Substitutions in an antibody Fv against a bacterial DUF1330 protein

The antibody Fv covered a largely helical surface of a bacterial DUF1330 domain-containing protein. Charged and polar side chains lay at one end of this surface and small nonpolar ones farther along, while neighboring strands presented a tryptophan and arginines. All structures and binding outcomes described here were predicted by computation, and none was measured.

Target sequence: MEGTWDCRHRNRKPEDAVAGIFIAFVNVTDPEKYKNYMALTPAAVAAYDGEWLVRGGATETMEGPEETRRVVAIRFPSVERAREFWTSQEYQTAKIERAGAAEMHAILAEGV

Starting Fv: VH: QITLKESGPTLVKPTQTLTLTCTVSGFSKNGNMVHWIRQPPGKALEWLGVIFSSGLPLYNAAFMSRLTITKDNSKNQVVLTMNNMDPVDTATYYCARDHDDDVDNAYWGQGTLVTVSS VL: DIQMTQSPSSLSASVGDRVTITCKASQDIFFFLAWYQQKPGKAPKLLIYDAKKRQTGVPDRFSGSGYGTDFTFTISSLQPEDIATYFCQQDLLLPKTFGQGTKLEIK

Predicted complex (target, then binder):
């Protein structure tokens, strides 16, 4: 292998994939039960190389109706990686624990 | 208003089964998430396991073969059962509720010392 | 399992001194790190969570910093009531794992 030819794509490397941004607005209706979900999500996010950008931090409404929900934003290495996270055993186990404790509006967006 | 209190025997003989009860209050009616943690004298805390509001338990692999955590929400009780006790299992046993990610406290029971000796 | 290595194991300081305790994780735990105070015969008390967030009711002299694997806990001006054992806990993975503790004494 001294001839060091790269059998990966010459014009595109896997590390050049655009980020996948998971964004959620969460109306927590049972905060104590919701903690069960929050106990499991750090590990699930880490397993899929996610980076927390917002984890329930304070928000300020800049325009439109007042936003009072909890905000979550997570950056994944790619949209595909974010989908793998969402469908993973790790995350689906956590999701079971939040059943009946919150109303979630979540989207996945292509980052830059 | 969240409280946890451990109860059970303080002396157990080797090979016997330990049963500890955590009585909880102030949790939501959808259930209680409760951790069990022990501290051998003069040593670091060891996490034993957790039972989620759903009733699903997760155990530390080091103890999984002899550990059972169950709960009865109607009695506000979480029960730890640990089989085949050994003198090295001598420790203070705590039940605890983890902290919130914002402002809420972590809540621990007072702990109960369990001595395993002949 | 994630191992938490804490330093020093004990230290002695005077009232008013700045005290620093460090904690190292065996792998990246990002900000998922808590600091506890434990007095003899008592359950642990949470002081700092998410590496740097002070728990409600905890005096301003207690602080935490760090990200990744290296974390620091500081008491800016030691008070007599701060005599205790202090330990870190990683909050990323189960099983939760704890540092062995730092016993703090007043000279």
């Amino acid at each position: 292998m001294e001839g060091t030819w790269d059998c990966r794509h010459r014009n595109r490397k896997p590390e050049d994939a655009v980020a996948g941004i998971f964004i959620a607005f969460v109306n927590v209706t049972d905060p104590e039960k919701y903690k069960n979900y929050m106990a499991l999500t750090p590990a699930a996010v880490a397993a899929y190389d996610g980076e927390w950008l917002v984890r329930g931090g304070a928000t300020e409404t800049m325009e439109g109706p007042e936003e009072t929900r909890r905000v979550v934003a997570i950056r994944f290495p790619s949209v595909e990686r974010a989908r793998e996270f969402w469908t993973s055993q790790e995350y689906q186990t956590a999701k079971i624990e939040r059943a009946g404790a919150a109303e979630m509006h979540a989207i996945l967006a292509e980052g830059v | 208003q969240i409280t946890l209190k451990e109860s059970g025997p303080t002396l157990v003989k080797p090979t016997q089964t330990l049963t500890l009860t955590c009585t909880v209050s102030g949790f939501s009616k959808n259930g209680n998430m409760v951790h069990w943690i022990r501290q051998p004298p003069g040593k670091a805390l060891e996490w034993l396991g957790v039972i989620f509001s759903s009733g699903l338990p997760l155990y530390n692999a080091a103890f999984m073969s002899r550990l059972t955590i169950t709960k009865d929400n109607s009695k506000n009780q979480v029960v730890l059962t640990m089989n085949n006790m050994d003198p090295v299992d001598t420790a203070t046993y705590y039940c605890a509720r983890d902290h919130d990610d914002d402002v809420d406290n972590a809540y621990w029971g007072q702990g109960t010392l369990v001595t395993v000796s002949s | 399992d994630i191992q938490m290595t804490q330093s020093p194991s004990s230290l002695s300081a005077s009232v008013g001194d700045r005290v620093t305790i460090t904690c190292k994780a065996s792998q990246d735990i990002f900000f998922f790190l808590a600091w506890y105070q434990q007095k003899p015969g008592k359950a642990p008390k949470l002081l700092i969570y998410d590496a740097k967030k002070r728990q409600t009711g905890v005096p301003d002299r207690f602080s935490g910093s760090g990200y990744g694997t290296d974390f620091t806990f500081t008491i800016s001006s030691l008070q007599p009531e701060d005599i205790a054992t202090y330990f870190c806990q990683q909050d990323l993975l189960l099983p939760k794992t704890f540092g062995q503790g730092t016993k703090l004494e007043i000279k």

Residues are numbered sequentially along each chain, and those marked heavy or light belong to the antibody. Each candidate was made from the current lead, initially the starting Fv, and compared with it.

1. The first candidate combined heavy S54V with light D91N. Heavy S54, in CDR-H2, had hydrogen-bonded to target E97, while light D91, in CDR-L3, had only grazed target P42. Under these substitutions, predicted affinity moved sharply downward, and the lead was kept. No reliable binding geometry emerged. Valine lacks the hydroxyl that bonded to the glutamate, a plausible cost, although the two changes were not separated.

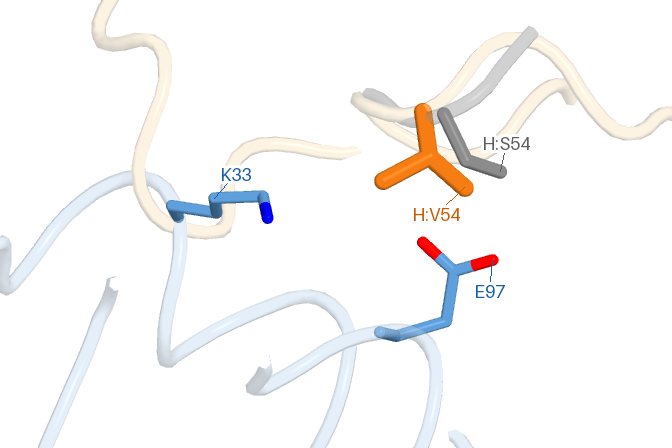
Heavy S54V is laid onto the earlier pose near target K33 and E97, with the old side chain gray, the new one orange and target residues blue. Dashes in these pictures mark polar contacts in a single prediction; some don't hold up in repeat predictions, and the text doesn't count them.

2. Heavy S53G and S54G replaced adjacent CDR-H2 serines that had hydrogen-bonded to target N36 and E97, respectively. With both glycines, computed affinity fell steeply, and the pair was dropped. The Fv could not be placed with confidence. Removing the hydroxyls while making the loop more flexible may have undone this polar attachment.

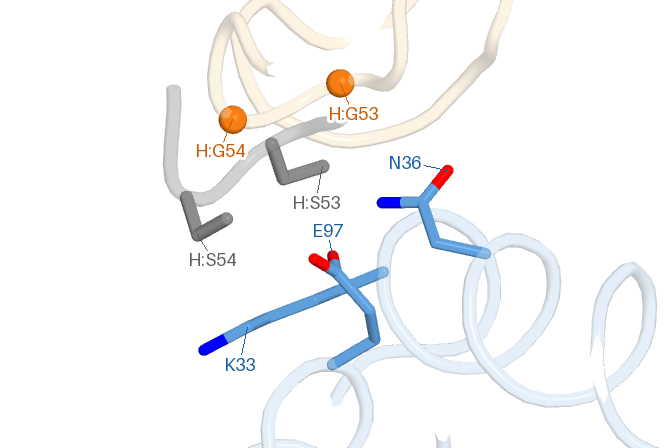
Heavy S53G and S54G are shown with target K33, N36 and E97.

3. Heavy F52D and R97D put aspartates into CDR-H2 and CDR-H3. The phenylalanine had rested against target N36, L40 and E97, and the arginine had formed a salt bridge with target E32 while lying against target K35. Judged against the current lead, this variant's modelled hold was far looser, and it was set aside. Its position remained uncertain, but both new carboxylates could have been repelled by the nearby glutamates.

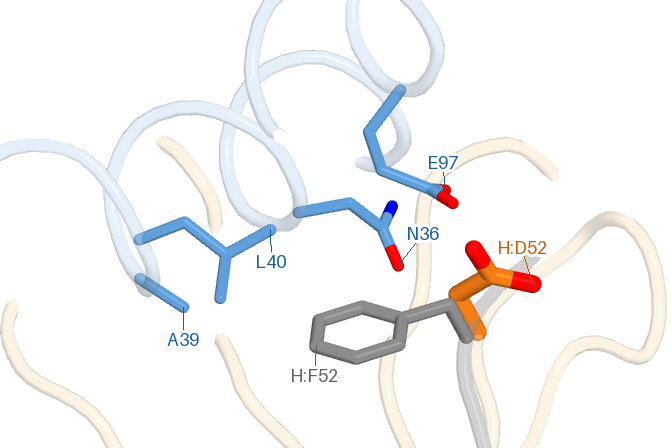
Heavy F52D is laid onto the earlier pose beside target N36, A39, L40 and E97.

4. Heavy N30D and M33S both lay in CDR-H1. The asparagine had brushed target D30 and K33, and the methionine had lain against target N36 and A39. Under this pair, expected affinity moved far downward, leaving the lead unchanged. No dependable complex was obtained. Serine may have been too short to reach the helix, and the aspartate may have been unfavorable near target D30.

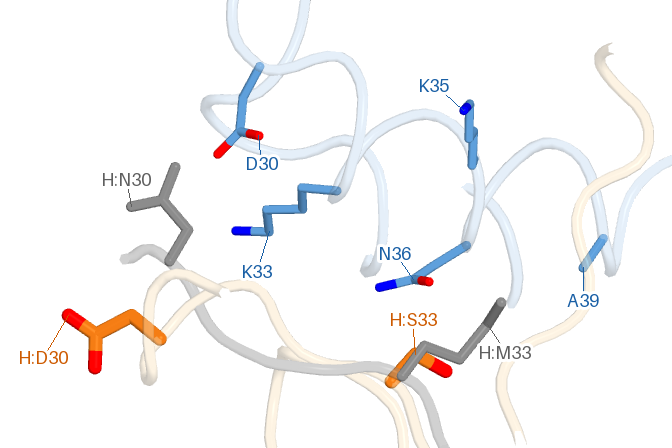
Heavy M33S and N30D appear with target D30, K33, K35, N36 and A39.

5. Heavy S53Y was paired with light F31L. The serine had hydrogen-bonded to target N36, and the CDR-L1 phenylalanine had leaned on target W52. With these substitutions, predicted affinity fell greatly, and neither was retained. The model gave no trustworthy arrangement. Tyrosine might have crowded a close polar contact, while leucine offered the tryptophan no aromatic face.

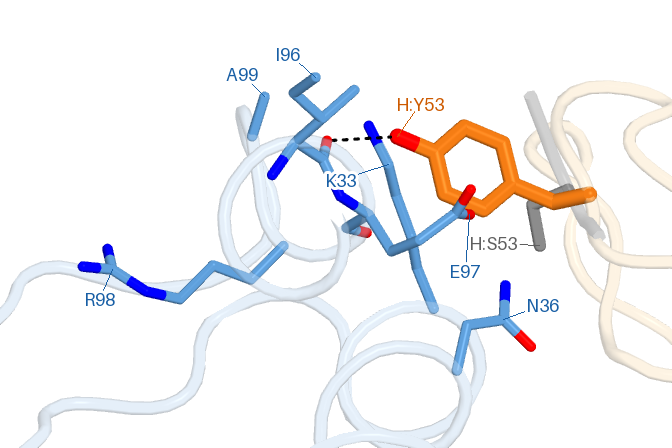
Heavy S53Y is shown among target residues including K33, N36 and E97.

6. Heavy S53D and D102S altered the serine bonded to target N36 and a CDR-H3 aspartate paired with target R70. Compared with the current lead, the computed hold was much looser, so the lead stood. The new contacts could not be established. The changes had removed a charge facing an arginine and added one near the target's acidic residues, and either could have been costly.

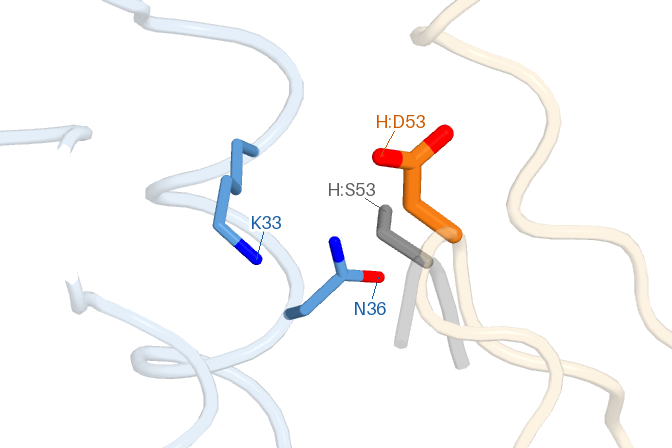
Heavy S53D is shown beside target K33 and N36.

7. Heavy F52I and light F30M replaced two phenylalanines. The first had contacted target N36, L40 and E97, and the second, in CDR-L1, had scarcely reached target A46. Under these substitutions, modelled affinity moved downward, and the candidate was not kept. The Fv shifted: heavy I52 still met target L40 and E97 but not N36, and light M30 settled against target W52. Light F32 reached target R55, and light L92 gained a backbone hydrogen bond with target A43. These gains apparently did not offset the heavy-chain losses, which included the hydrogen bond from heavy S28 to target D30 and the salt bridge from heavy D104 to target K35.

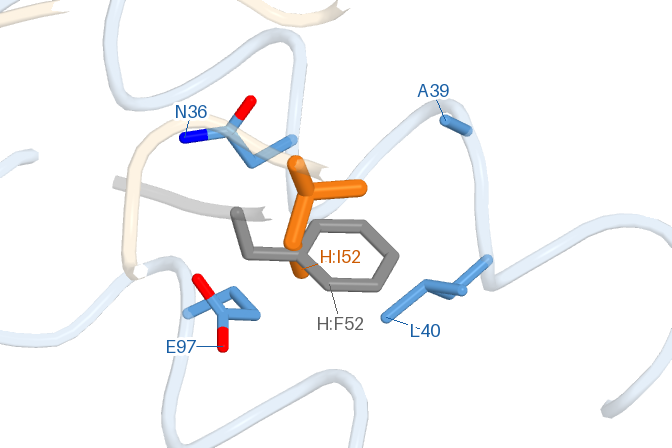
Heavy F52I appears with target N36, A39, L40 and E97.

8. Heavy F52I was next combined with heavy D101I, removing both the ring beside target N36, L40 and E97 and a CDR-H3 carboxylate that had bridged target R55 and R70. With this pair, predicted affinity fell sharply, and the lead remained. No credible placement was found. The drop exceeded that of candidate 7, suggesting that the salt bridges mattered, although the two candidates also differed at light position 30.

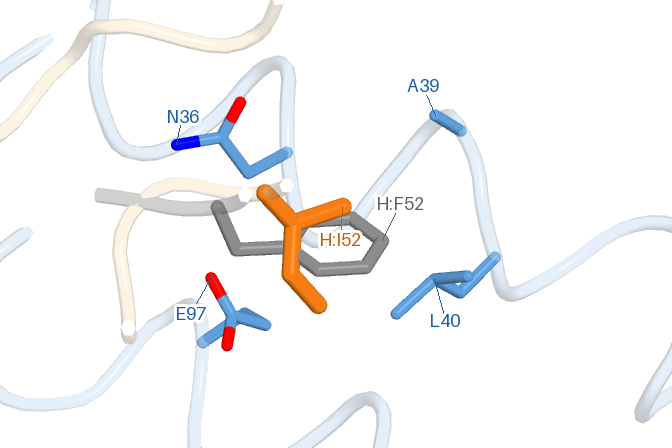
Heavy F52I is drawn against target N36, A39, L40 and E97.

9. Heavy S53G and S54Y changed the serines that had bonded to target N36 and E97. Judged against the current lead, the expected hold was far looser, and both changes were discarded. The binding geometry was unresolved. Glycine has no hydroxyl and tyrosine carries its own much farther from the backbone, so probably neither could reproduce the serine bonds.

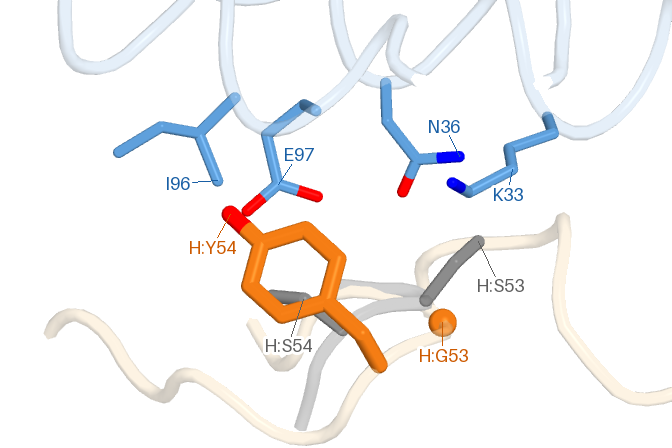
Heavy S54Y and S53G are laid onto the earlier pose near target K33, N36, I96 and E97.

10. Heavy S53R and light F31N replaced a hydrogen-bonding partner of target N36 and an aromatic neighbor of target W52. Under these substitutions, computed affinity moved steeply downward, and the lead was retained. The complex could not be modelled reliably. Arginine may have been too long for its site, and asparagine too small and polar to cover the tryptophan.

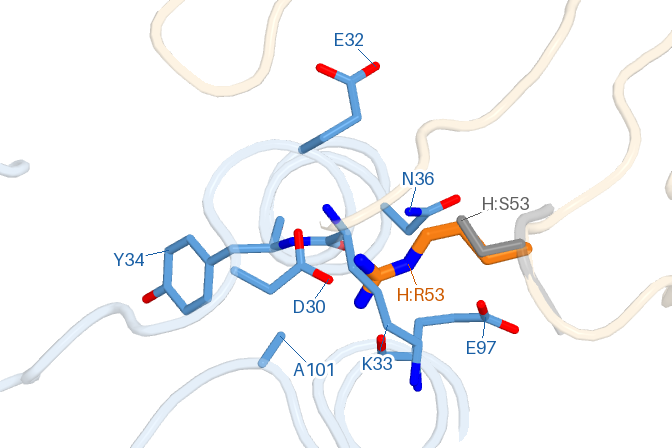
Heavy S53R is laid onto the earlier pose among target residues including E32, K33, N36 and E97.

11. Heavy S28D accompanied light F32Y. The CDR-H1 serine had hydrogen-bonded to target D30 and touched target E32, while the CDR-L1 phenylalanine had met target P42 and W52. With these changes, predicted affinity fell a long way, and neither was carried forward. No clear orientation emerged. Repulsion between carboxylates was one possible cause, and burial of the tyrosine hydroxyl in a nonpolar contact was another.

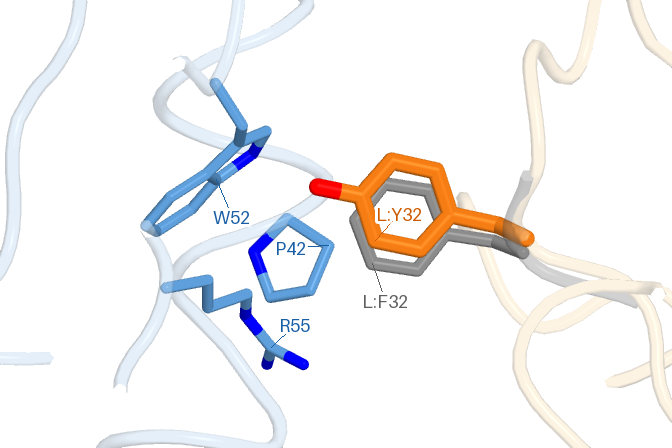
Light F32Y is laid onto the earlier pose beside target P42, W52 and R55.

12. Heavy S53E and D102E placed glutamates where serine had bonded to target N36 and aspartate had paired with target R70. Relative to the current lead, the modelled hold was much looser, and the candidate was dropped. Its contacts were too uncertain to read. Heavy E53 added both length and charge, making it a plausible cause, but the longer reach of heavy E102 could also have contributed.

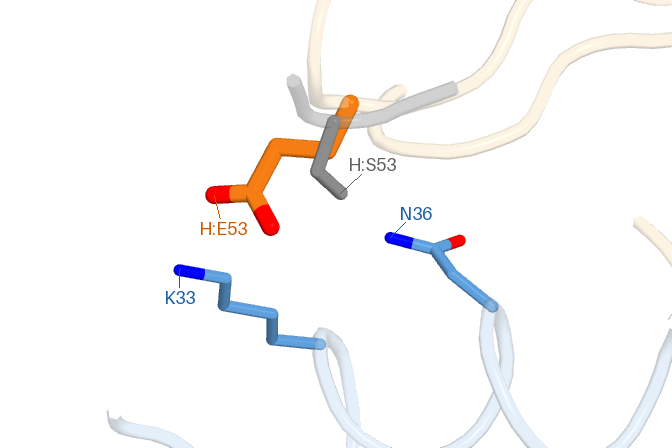
Heavy S53E appears beside target K33 and N36.

13. Heavy M33Q and S53T changed the methionine lying against target N36 and A39 and the serine bonded to target N36. Under these substitutions, predicted affinity moved upward, and this candidate became the current lead. Heavy Q33 lay against target K35 and hydrogen-bonded to its backbone, with a further bond to target N36 and a backbone-mediated one to target E32. Heavy T53 still bonded to target N36 and also touched target E32. Elsewhere, heavy F52 reached target A39 and the backbone of heavy D98 bonded to target K35, while heavy S28 lost its bond to target D30, and target K35 lost its packing with heavy R97 and its salt bridge with heavy D104. Glutamine offers roughly methionine's reach with a polar tip, and threonine adds a methyl group while keeping a hydroxyl. Either or both could have improved the fit to this polar stretch of helix.

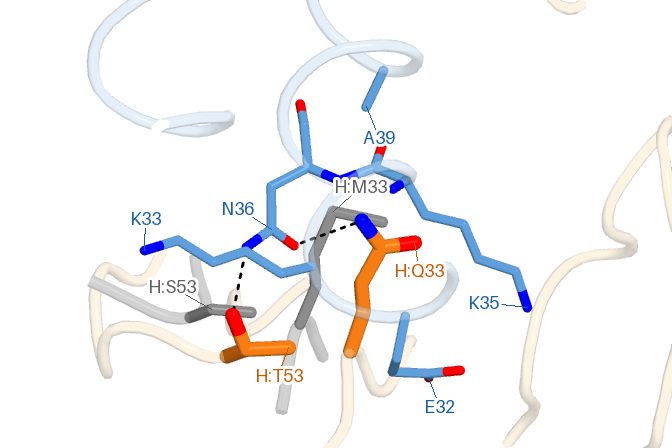
Heavy M33Q and S53T are shown with target E32, K33, K35, N36 and A39.

14. Heavy N30S came with the reversion heavy T53S. In the current lead, the asparagine had hydrogen-bonded to target D30, and the threonine had touched target E32 and bonded to target N36. With the two serines, computed affinity fell sharply, so the lead kept heavy N30 and T53. No convincing complex emerged. Serine at heavy position 53 had supported the starting interface, so shortening heavy N30 may have mattered, alone or together with loss of the threonine methyl.

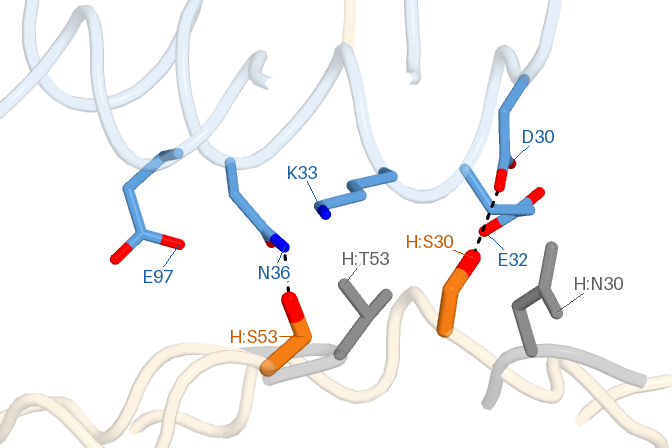
Heavy T53S and N30S appear with target D30, E32, K33, N36 and E97.

15. Light F30S and L93K replaced a CDR-L1 phenylalanine that had grazed target A46 and a CDR-L3 leucine that had rested on target A43. Judged against the current lead, the predicted hold was firmer, and both substitutions were carried forward. Light S30 made no lasting contact, and light K93 only brushed target A43. However, light L92 gained a backbone-to-backbone hydrogen bond with target A43, and heavy S28 settled against target E32. The new side chains' own contacts did not explain the gain, which may have come from a small adjustment of the loops.

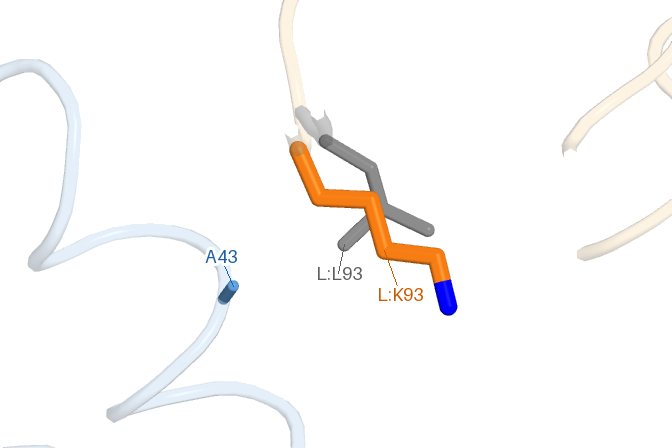
Light L93K is shown beside target A43.

16. Heavy V103P and light D91S altered a CDR-H3 valine with no persistent target contact and the aspartate at the edge of target P42. Under these substitutions, expected affinity hardly moved, and the lead was kept. The proline skimmed target M38, A39, P42 and R55, and the serine remained marginal to target P42. Heavy D100 gained a salt bridge with target K35, but heavy D101 lost one with target R55 and heavy S28 left target E32. The gains and losses may have cancelled.

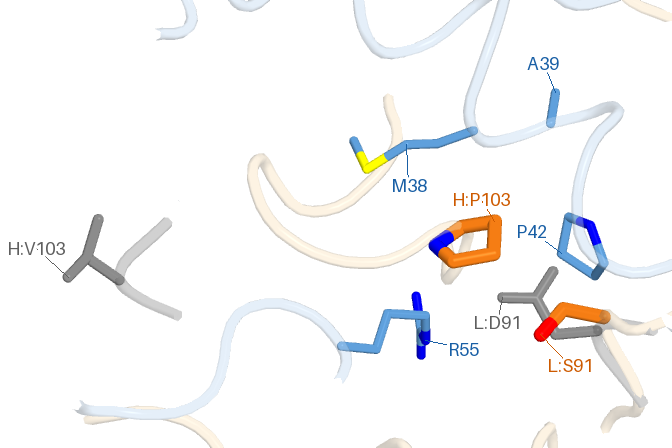
Heavy V103P and light D91S appear near target M38, A39, P42 and R55, with the old binder laid onto the new pose.

17. Heavy Q33I and F52L replaced the glutamine bonded to target E32, K35 and N36 and the ring covering target N36, A39, L40 and E97. With these substitutions, modelled affinity fell, and neither was adopted. Isoleucine touched target K35 and N36 without hydrogen bonds, and leucine no longer reached target A39 or L40. Heavy S28 and T53 also parted from target E32, and heavy D98 lost its bond to target K35. Both reduced polar bonding and reduced nonpolar coverage probably contributed.

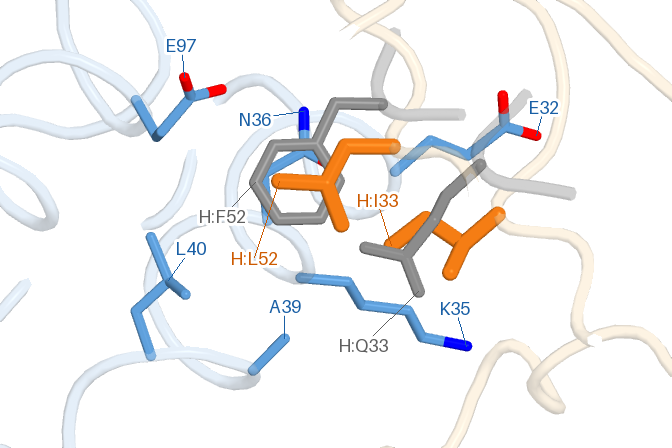
Heavy Q33I and F52L are shown with target E32, K35, N36, A39, L40 and E97.

18. Heavy L58R, in CDR-H2, was combined with light D91G. The old residues had made only glancing contact with target L40 and P42, respectively. Against the current lead, the computed hold was neither appreciably firmer nor looser, and the lead stood. Heavy R58 lay against target L40, while light G91 still only grazed target P42. Heavy D102 replaced heavy D101 as a partner of target R55, and heavy D100 paired with target K35 but approached the like-charged target E32. These exchanges seemed to bring little net benefit.

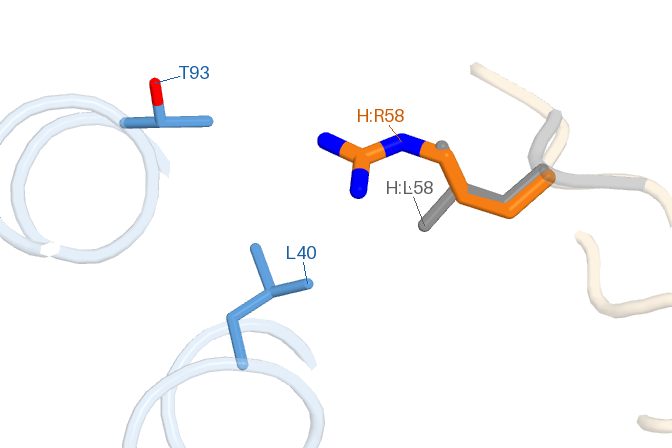
Heavy L58R appears with target L40 and T93.

The best design overall was candidate 15, which carried heavy M33Q and S53T with light F30S and L93K. It was predicted to bind far better than the starting Fv, and its interface was modelled with confidence.

Final Fv: VH: QITLKESGPTLVKPTQTLTLTCTVSGFSKNGNQVHWIRQPPGKALEWLGVIFTSGLPLYNAAFMSRLTITKDNSKNQVVLTMNNMDPVDTATYYCARDHDDDVDNAYWGQGTLVTVSS VL: DIQMTQSPSSLSASVGDRVTITCKASQDISFFLAWYQQKPGKAPKLLIYDAKKRQTGVPDRFSGSGYGTDFTFTISSLQPEDIATYFCQQDLKLPKTFGQGTKLEIK

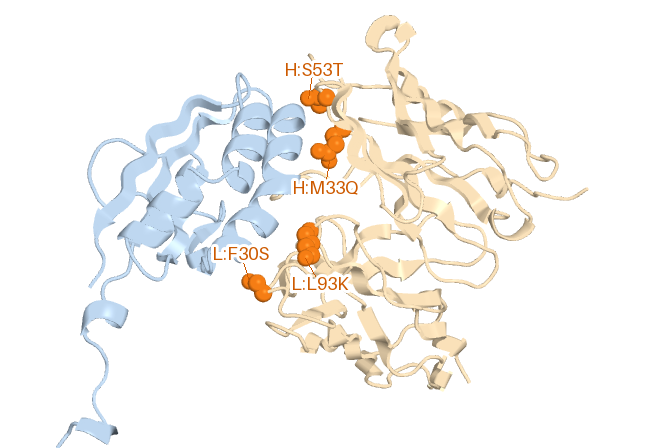
The whole final complex is shown with the target pale blue, the binder pale orange and the side chains that differ from the start as orange spheres.

Because substitutions always came in pairs, the preferences of single positions remained inferences. Along the polar stretch from target D30 to N36, the predictions favored neutral hydrogen-bonding side chains of suitable reach, namely heavy N30, Q33 and T53. Beside them, they favored the aromatic heavy F52 over target N36, A39 and L40, the small hydroxyl of heavy S54 at target E97, and the positive heavy R97 at target E32.

Toward the strands, the favored design met target arginines with carboxylates, heavy D101 pairing with target R55 and R70 and light D50 with target R55. The rings of light F31 and F32 covered target W52, and light L92 lay against target P42 and A46 while bonding to the backbone of target A43. Light positions 30 and 93 accepted polar residues, and changes at heavy 58 and 103, each made with a small residue at light 91, had little predicted effect.

The predictions disfavored candidates with glycine, bulky or charged residues at heavy 53, nonaromatic residues at heavy 52, or serine or isoleucine at heavy 33. They also weighed against those that replaced heavy N30 or S54, removed the ring of light F31, gave up acidic partners of the target's arginines, or placed new carboxylates beside target D30, E32 and E97.